# Designing a minibinder for 2-amino-4-hydroxy-6-hydroxymethyldihydropteridine pyrophosphokinase

Our target was bacterial 2-amino-4-hydroxy-6-hydroxymethyldihydropteridine pyrophosphokinase.

Target sequence: MISREAGPQLAYLSIGSNLGDRLALCTEALAQLDATPGISVVRVSSFYETEPVDLRDQPWFLNAAVKIVTRLDPHALLDELQRIEALFGRDRRIPKGPRTLDLDLLLYGDRRASSPMLEVPHPRMHLRRFVLVPLSEIAADLRHPLLGRTIGELLDALPSRERVHPFRPPCEPAGEPPKKRQLSTCGG

Starting binder: MAIVVESSSNPREVAEEAKKYIEEKFKELGEDVEIKATIYYYEGSPRIFIQVYSSSGDFHLLNLEPSSDGTFEVSFRRFLEELEQ

A model of the two together, with the target as the first chain:
């Protein structure tokens, strides 16, 4: 049956970066995502600063959750996410280290698929505070189609071990004169 | 190259003007909005990332970037045209 494929589907993504200018990379990736035919960004969480799990001494990640509307099927959507990652992830100045950009598909409607080429819901999303904290900001009442619990309930069930806190970009560095060239963000 | 007056190409001032205009346009529709503006630099150029949350539940994502002359006028005008739709 094909009747609903003509309508748009809701999907949720995780976006992250811990290499270079994390905020600029994530923000440019969101712009690229929204400009992709068949994809519209309809919600973006705040950015969160999250502690790296494995490699110590790496910069912390910026992470956010993204809600989109898409007419792409899940495989085509994954292809576009990989294309966007490639636009930003091929900076070889820090090989083997931090990732410049990650885009992960978390949920595609209530679809359940587990194959080598497609896993939705994302198999580990419910185990990761860096996913659930931003996602609960924009979709706390959304039910996980496999686990049957809301995103808020899944977050409440996690231990508070991983550090995840709202990102507060500096408007101006303390004790330094204003810089002529700089990344500038003022949270609003 | 002529020195561009920083106030005319200042991304903070452009972001504030954009916020005011968006608020006015949605107020004409009887809606309140929450606006989040993020200023950042990409490849040496300032960018302004604007998220608009309306009281009706609509969301708009807008990017402003400078032209070769350092001003945001072209992208701001394009943004205004999109908002009118």
């Amino acid at each position: 049956m094909i009747s609903r494929e003509a309508g748009p589907q809701l999907a949720y993504l995780s976006i992250g970066s811990n290499l270079g200018d994390r905020l600029a990379l994530c923000t440019e990736a969101l712009a690229q995502l929204d400009a992709t035919p068949g994809i519209s960004v309809v919600r973006v969480s705040s950015f969160y600063e999250t502690e790296p799990v494995d490699l110590r001494d790496q910069p912390w990640f910026l992470n956010a959750a993204v809600k989109i509307v898409t007419r792409l099927d899940p495989h085509a959507l994954l292809d576009e996410l990989q294309r966007i990652e490639a636009l930003f992830g091929r900076d070889r100045r820090i090989p083997k280290g931090p990732r410049t950009l990650d885009l992960d598909l978390l949920l595609y409607g209530d679809r359940r698929a587990s194959s080598p080429m497609l896993e939705v819901p994302h198999p580990r999303m419910h185990l990761r505070r860096f996913v659930l904290v931003p996602l609960s900001e924009i979709a706390a009442d959304l039910r996980h189609p496999l686990l049957g619990r809301t995103i808020g309930e899944l977050l409440d069930a996690l231990p508070s071990r991983e550090r995840v806190h709202p990102f507060r970009p500096p408007c101006e560095p303390a004790g330094e004169p204003p810089k002529k060239r700089q990344l500038s963000t003022c949270g609003g | 190259m002529a020195i561009v007056v920083e106030s005319s190409s200042n991304p903070r001032e452009v972001a504030e003007e954009a916020k005011k205009y968006i608020e006015e346009k949605f107020k004409e529709l009887g809606e309140d909005v929450e606006i989040k503006a993020t200023i950042y630099y990409y490849e040496g150029s300032p960018r302004i990332f604007i998220q608009v949350y309306s009281s009706s539940g609509d969301f708009h994502l807008l990017n402003l970037e400078p032209s070769s002359d350092g001003t945001f006028e072209v992208s701001f005008r394009r943004f205004l045209e999109e908002l009118e739709q």

Every structure and binding effect here was computed, and none was measured.

## 1. Y40L

We began with Y40L, and predicted binding was weaker. On the binder's first strand, Tyr40 had rested against the target's helical Ala24, Thr27 and Glu28, hydrogen-bonding to Glu28. Leucine has neither ring nor hydroxyl, a plausible cost, although this variant could not be placed reliably.

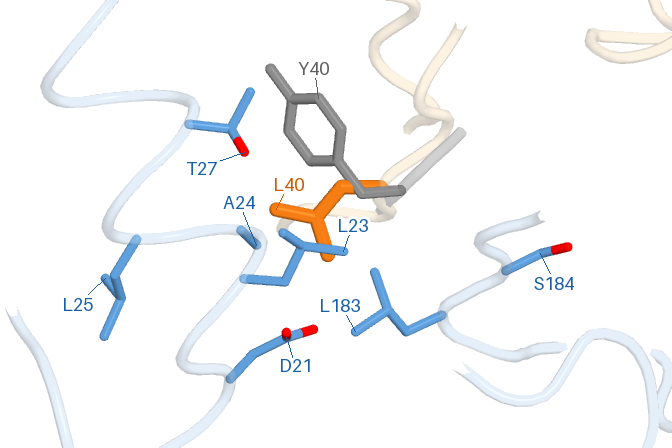
Y40L overlaid on the earlier pose, with the old side chain gray, the new one orange and target residues, including Ala24 and Thr27, blue. The close-ups each come from a single predicted structure, whose polar contacts are dashed; some don't hold up in repeat predictions, and the text doesn't count them.

## 2. F49M

F49M strengthened predicted binding and became the current lead. On the second strand, phenylalanine had touched the target's Thr27 and Leu30; methionine also reached Ala31. Its flexible, nonpolar chain probably fitted this helix better, even though binder Tyr53 lost its hydrogen bond to the backbone of target Val44.

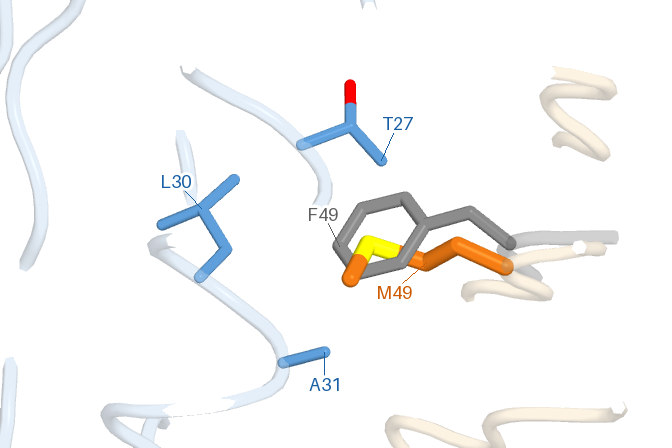
F49M beside target Thr27, Leu30 and Ala31.

## 3. A37I/Y42F

With A37I/Y42F, predicted binding was stronger again, and both replacements were kept. Position 37 made no lasting target contact either way. Further along the first strand, Phe42 retained tyrosine's contacts with target Glu28 and Phe88 and added Leu25. Binder Tyr53 regained its hydrogen bond, while Tyr41 and Asn63 lost contacts. Shedding a hydroxyl may suit this largely nonpolar patch, but neither replacement was tested alone.

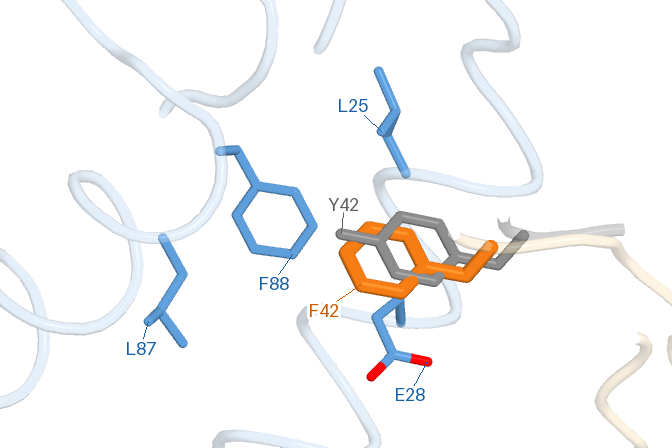
Y42F near target Leu25, Glu28 and Phe88.

## 4. Q51N

Q51N weakened predicted binding. The second strand's Gln51 had only grazed target Val44, and the shorter asparagine made no persistent contact. Binder Asn63 recovered its contact with target Ala31, so the contacts explain little here.

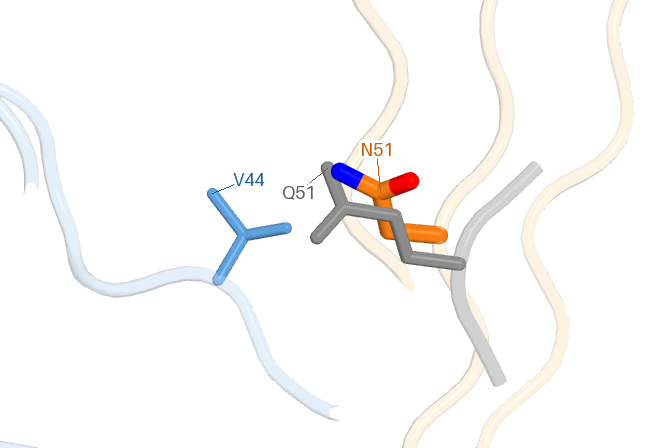
Q51N near target Val44.

## 5. I37V

Predicted binding grew stronger with I37V, which gave us the next lead. Neither residue steadily touched the target, so the effect was presumably indirect. Elsewhere, binder Asn63 met target Ala31, and binder Arg78 formed a salt bridge with target Asp34. Binder Glu65 also approached the target's like-charged Glu28, without cancelling the gain.

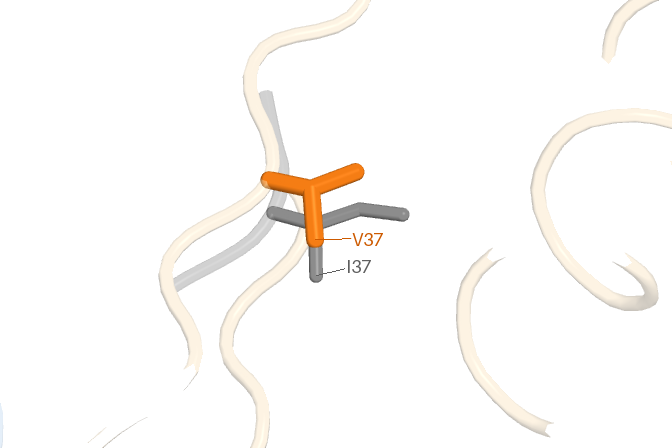
I37V, with no target residue near enough to draw.

## 6. Q51N

Q51N returned, now alongside Val37, and predicted binding was much weaker. Again the faint contact with target Val44 disappeared. That seems too little to explain so large a drop.

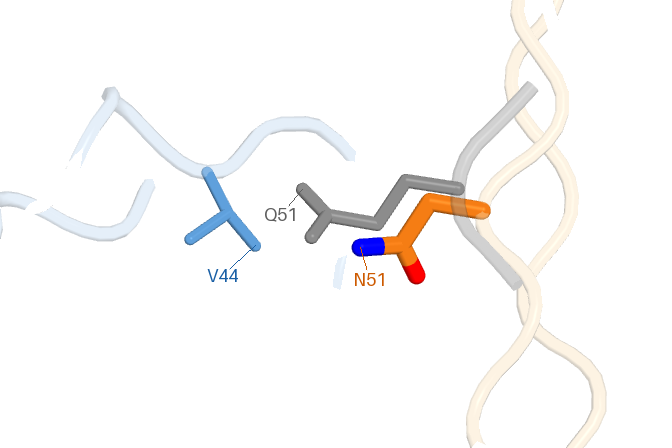
Q51N and target Val44.

## 7. F59M

F59M left predicted binding weaker. On the third strand, Phe59 had covered the target's Val41, Val42 and Arg43. Methionine kept these, added Val44 and made a backbone-to-backbone hydrogen bond with Val42. But binder Thr38 left target Thr27, and Tyr53 lost its hydrogen bond, so local gains may have come at a cost elsewhere.

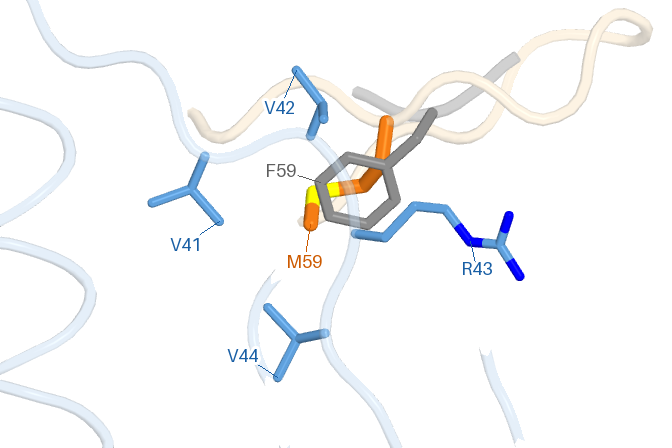
F59M against target Val41, Val42, Arg43 and Val44.

## 8. A15G/F59E

For A15G/F59E, predicted binding was far weaker. Position 15 had no regular target contact before or after, though glycine can destabilize a helix like the one it sat in. Glu59 hydrogen-bonded to the backbone of target Arg43 but gave up Val41. The binder also lost its Tyr53 hydrogen bond and Arg78 salt bridge. We cannot apportion the effect between the replacements.

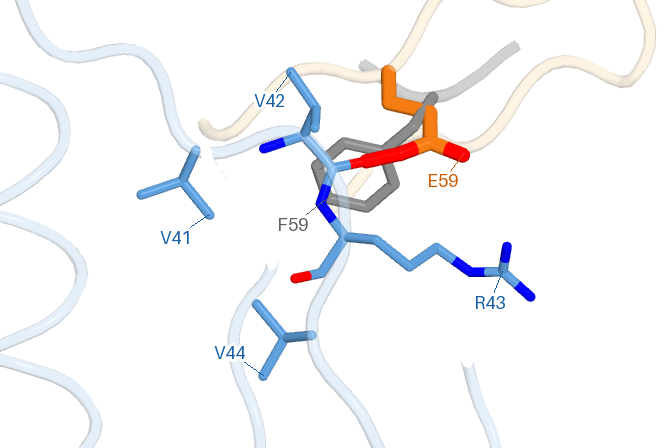
F59E beside target Val41, Val42, Arg43 and Val44.

## 9. Q51N/F59E

Q51N/F59E also made predicted binding much weaker. Asn51 now hydrogen-bonded to the backbone of target Val42 and Val44, and Glu59 formed salt bridges with target Arg43 and Lys67. Meanwhile, position 59 left target Val41, binder Phe42 left target Leu25, and Tyr53 lost its hydrogen bond. The new polar contacts apparently did not compensate, perhaps because polar groups must shed water to pair up.

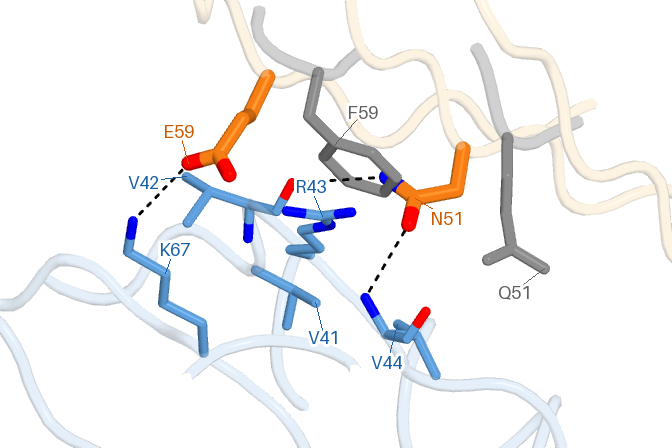
Q51N/F59E near target Val42, Arg43, Val44 and Lys67.

## 10. Q51V/R78H

Weaker predicted binding followed Q51V/R78H. Val51 lacked glutamine's light touch on target Val44. On the binder's second helix, His78, shorter than arginine and usually uncharged, lost the salt bridge to target Asp34. Either replacement could have contributed.

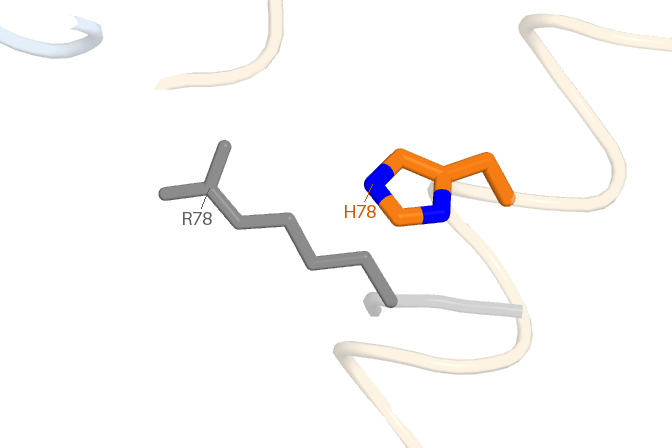
R78H with the old binder overlaid on the new pose, and no target residue near enough to draw.

## 11. F59E/L61V

F59E/L61V left predicted binding about the same, and the current lead stayed. Glu59 again traded target Val41 for salt bridges with Arg43 and Lys67. Its strand neighbour Val61 touched target Val41 and Val42, where leucine had touched Asp34 and Val41. Binder Gln51 gained a hydrogen bond to the target's Val44 backbone, while Thr38, Phe42 and Met49 each lost some packing. Gains and losses may have balanced; glutamate at 59 was tolerable in this company.

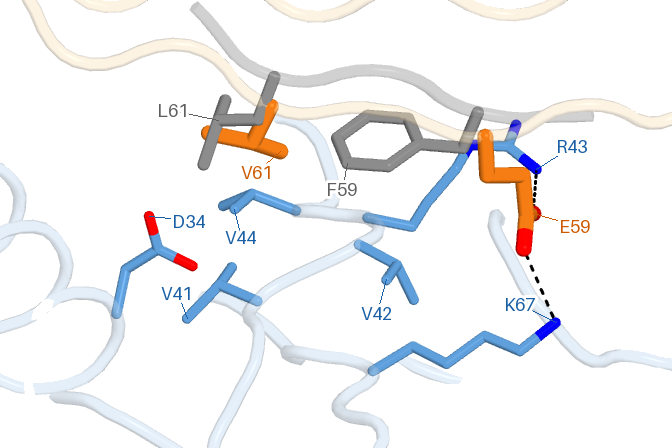
F59E/L61V near target Asp34, Val41, Val42, Arg43 and Lys67.

## 12. R12L

With R12L, predicted binding weakened. From the binder's first helix, Arg12 had brushed the target's loop residues Glu172, Pro173 and Glu176. Leucine did not stay in contact, and it lacks a positive charge to complement that acidic stretch.

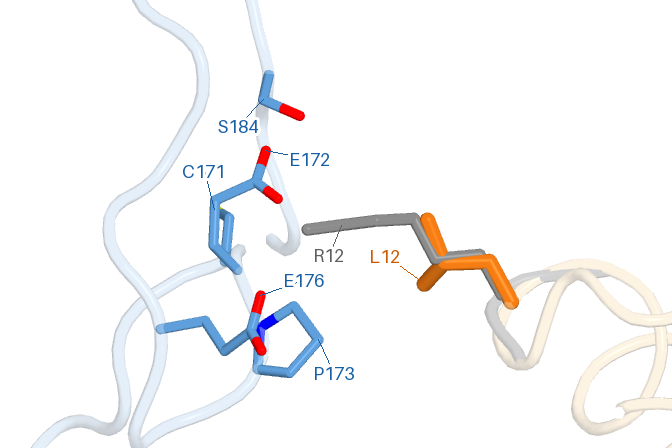
R12L near target Glu172, Pro173 and Glu176.

## 13. F42G/R78K

F42G/R78K produced far weaker predicted binding. Glycine removed the ring that had met target Leu25, Glu28 and Phe88, while lysine kept the charge that arginine had offered target Asp34. Losing the ring seems the harsher change, but the two were not separated, and the pose was too uncertain to interpret.

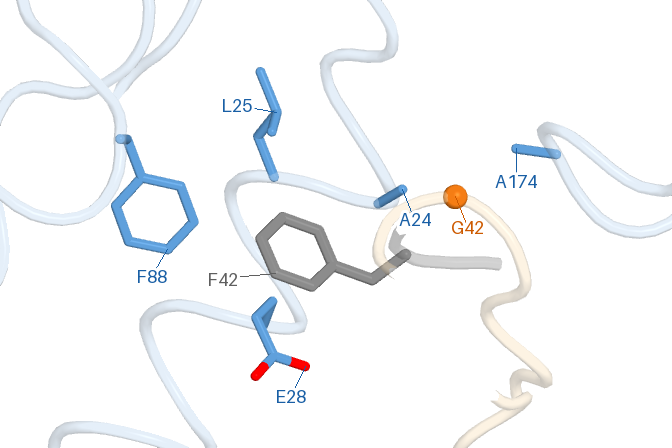
F42G overlaid on the earlier pose, near target Leu25, Glu28 and Phe88.

## 14. R12E

R12E weakened predicted binding. Arginine's glancing loop contacts vanished, and the binder shifted on the target. Repulsion from the target's Glu172 and Glu176 may have contributed.

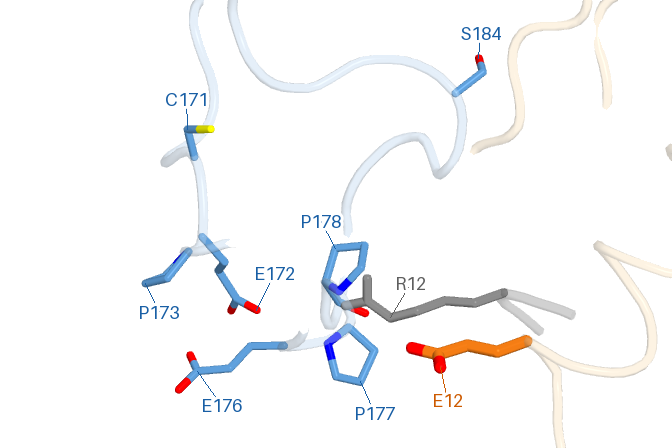
R12E near target Glu172, Pro173 and Glu176.

## 15. R12K/T38N

Predicted binding was weaker with R12K/T38N. Lys12 kept the charge but not the loop contacts, suggesting that arginine's reach or shape also mattered. On the first strand, Asn38 exchanged threonine's packing against target Leu23 and Thr27 for a hydrogen bond to Thr27. The pose moved, and either replacement could be responsible.

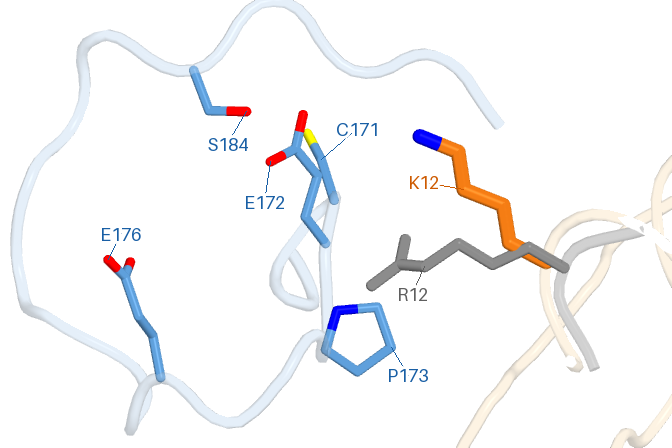
R12K near target Glu172, Pro173 and Glu176.

## 16. Y41M

Y41M gave weaker predicted binding. The first strand's Tyr41 had lain against target Pro177, a pairing that suits aromatic rings, whereas methionine only skimmed target Ala24. The binder shifted, losing Phe42's contact with target Leu25 and the Arg78 salt bridge. The ring may have helped hold the pose.

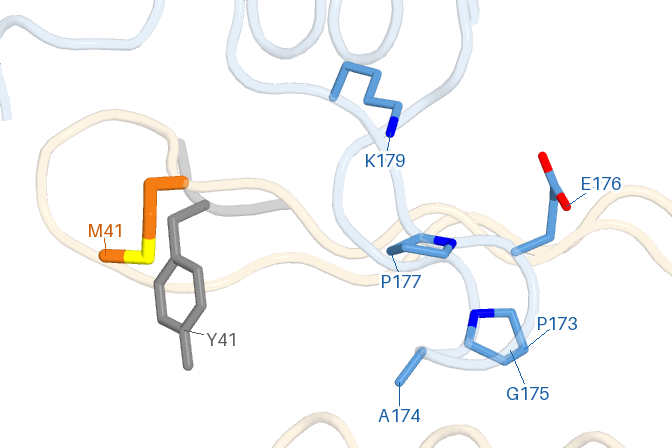
Y41M near target Pro173, Glu176 and Pro177.

## 17. M49I

M49I made predicted binding much weaker. Isoleucine kept target Thr27 but lost Leu30 and Ala31, and binder Leu61 left target Val41, although Phe59 gained Val44. Phenylalanine and methionine had both reached Leu30, so the shorter, beta-branched isoleucine probably lacked the reach.

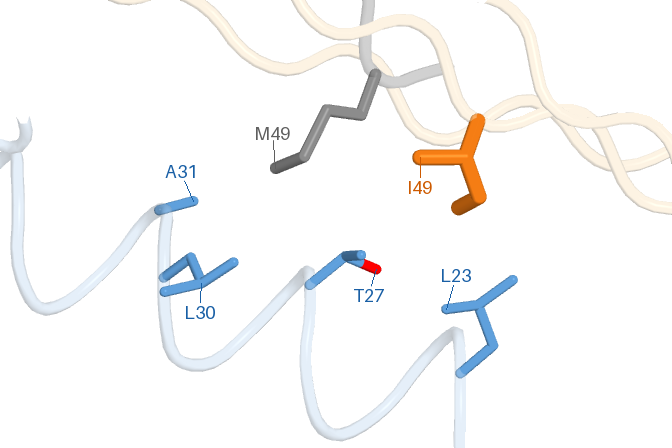
M49I near target Thr27, Leu30 and Ala31.

## What this target wants

The best design came from step 5 and carried A37V/Y42F/F49M. Its predicted binding was much stronger than at the start, and its interface was modelled with confidence.

Final binder: MAIVVESSSNPREVAEEAKKYIEEKFKELGEDVEIKVTIYYFEGSPRIMIQVYSSSGDFHLLNLEPSSDGTFEVSFRRFLEELEQ

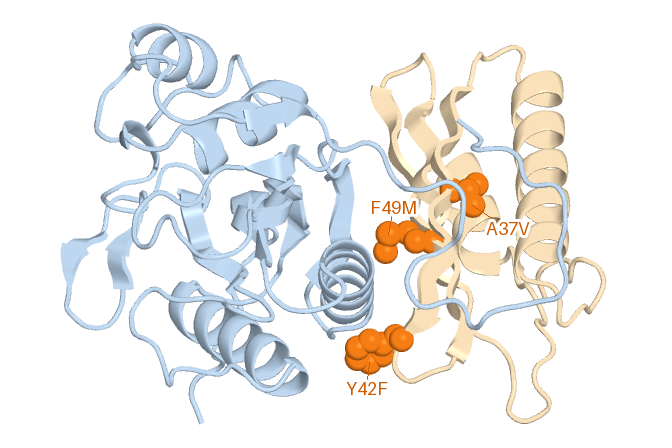
The final complex, with the target pale blue, the binder pale orange and side chains changed from the start as orange spheres.

Against the target's helix, the predictions favor a binder strand face with tyrosine at 40, hydrogen-bonding to target Glu28, and a long, flexible methionine at 49, spanning Thr27, Leu30 and Ala31. Phe42 beside target Leu25 and Phe88, and Thr38 beside Leu23, extended that face, though the evidence came from paired replacements. Binder Arg47 and Arg78 supplied positive partners for target Glu28 and Asp34.

Along the target's strand from Val41 to Val44, the binder's Tyr53, Phe59 and Leu61 provided packing, and no alternative to Gln51 improved predicted binding. Toward the target's Glu172 to Pro177 loop, the predictions favor an aromatic ring at 41 and arginine at 12. Away from the interface, they prefer valine to isoleucine at 37.

They argue against removing the rings at 40 and 41, and probably 42, against isoleucine at 49 or asparagine at 51, and against assuming that extra hydrogen bonds or salt bridges will make up for lost packing.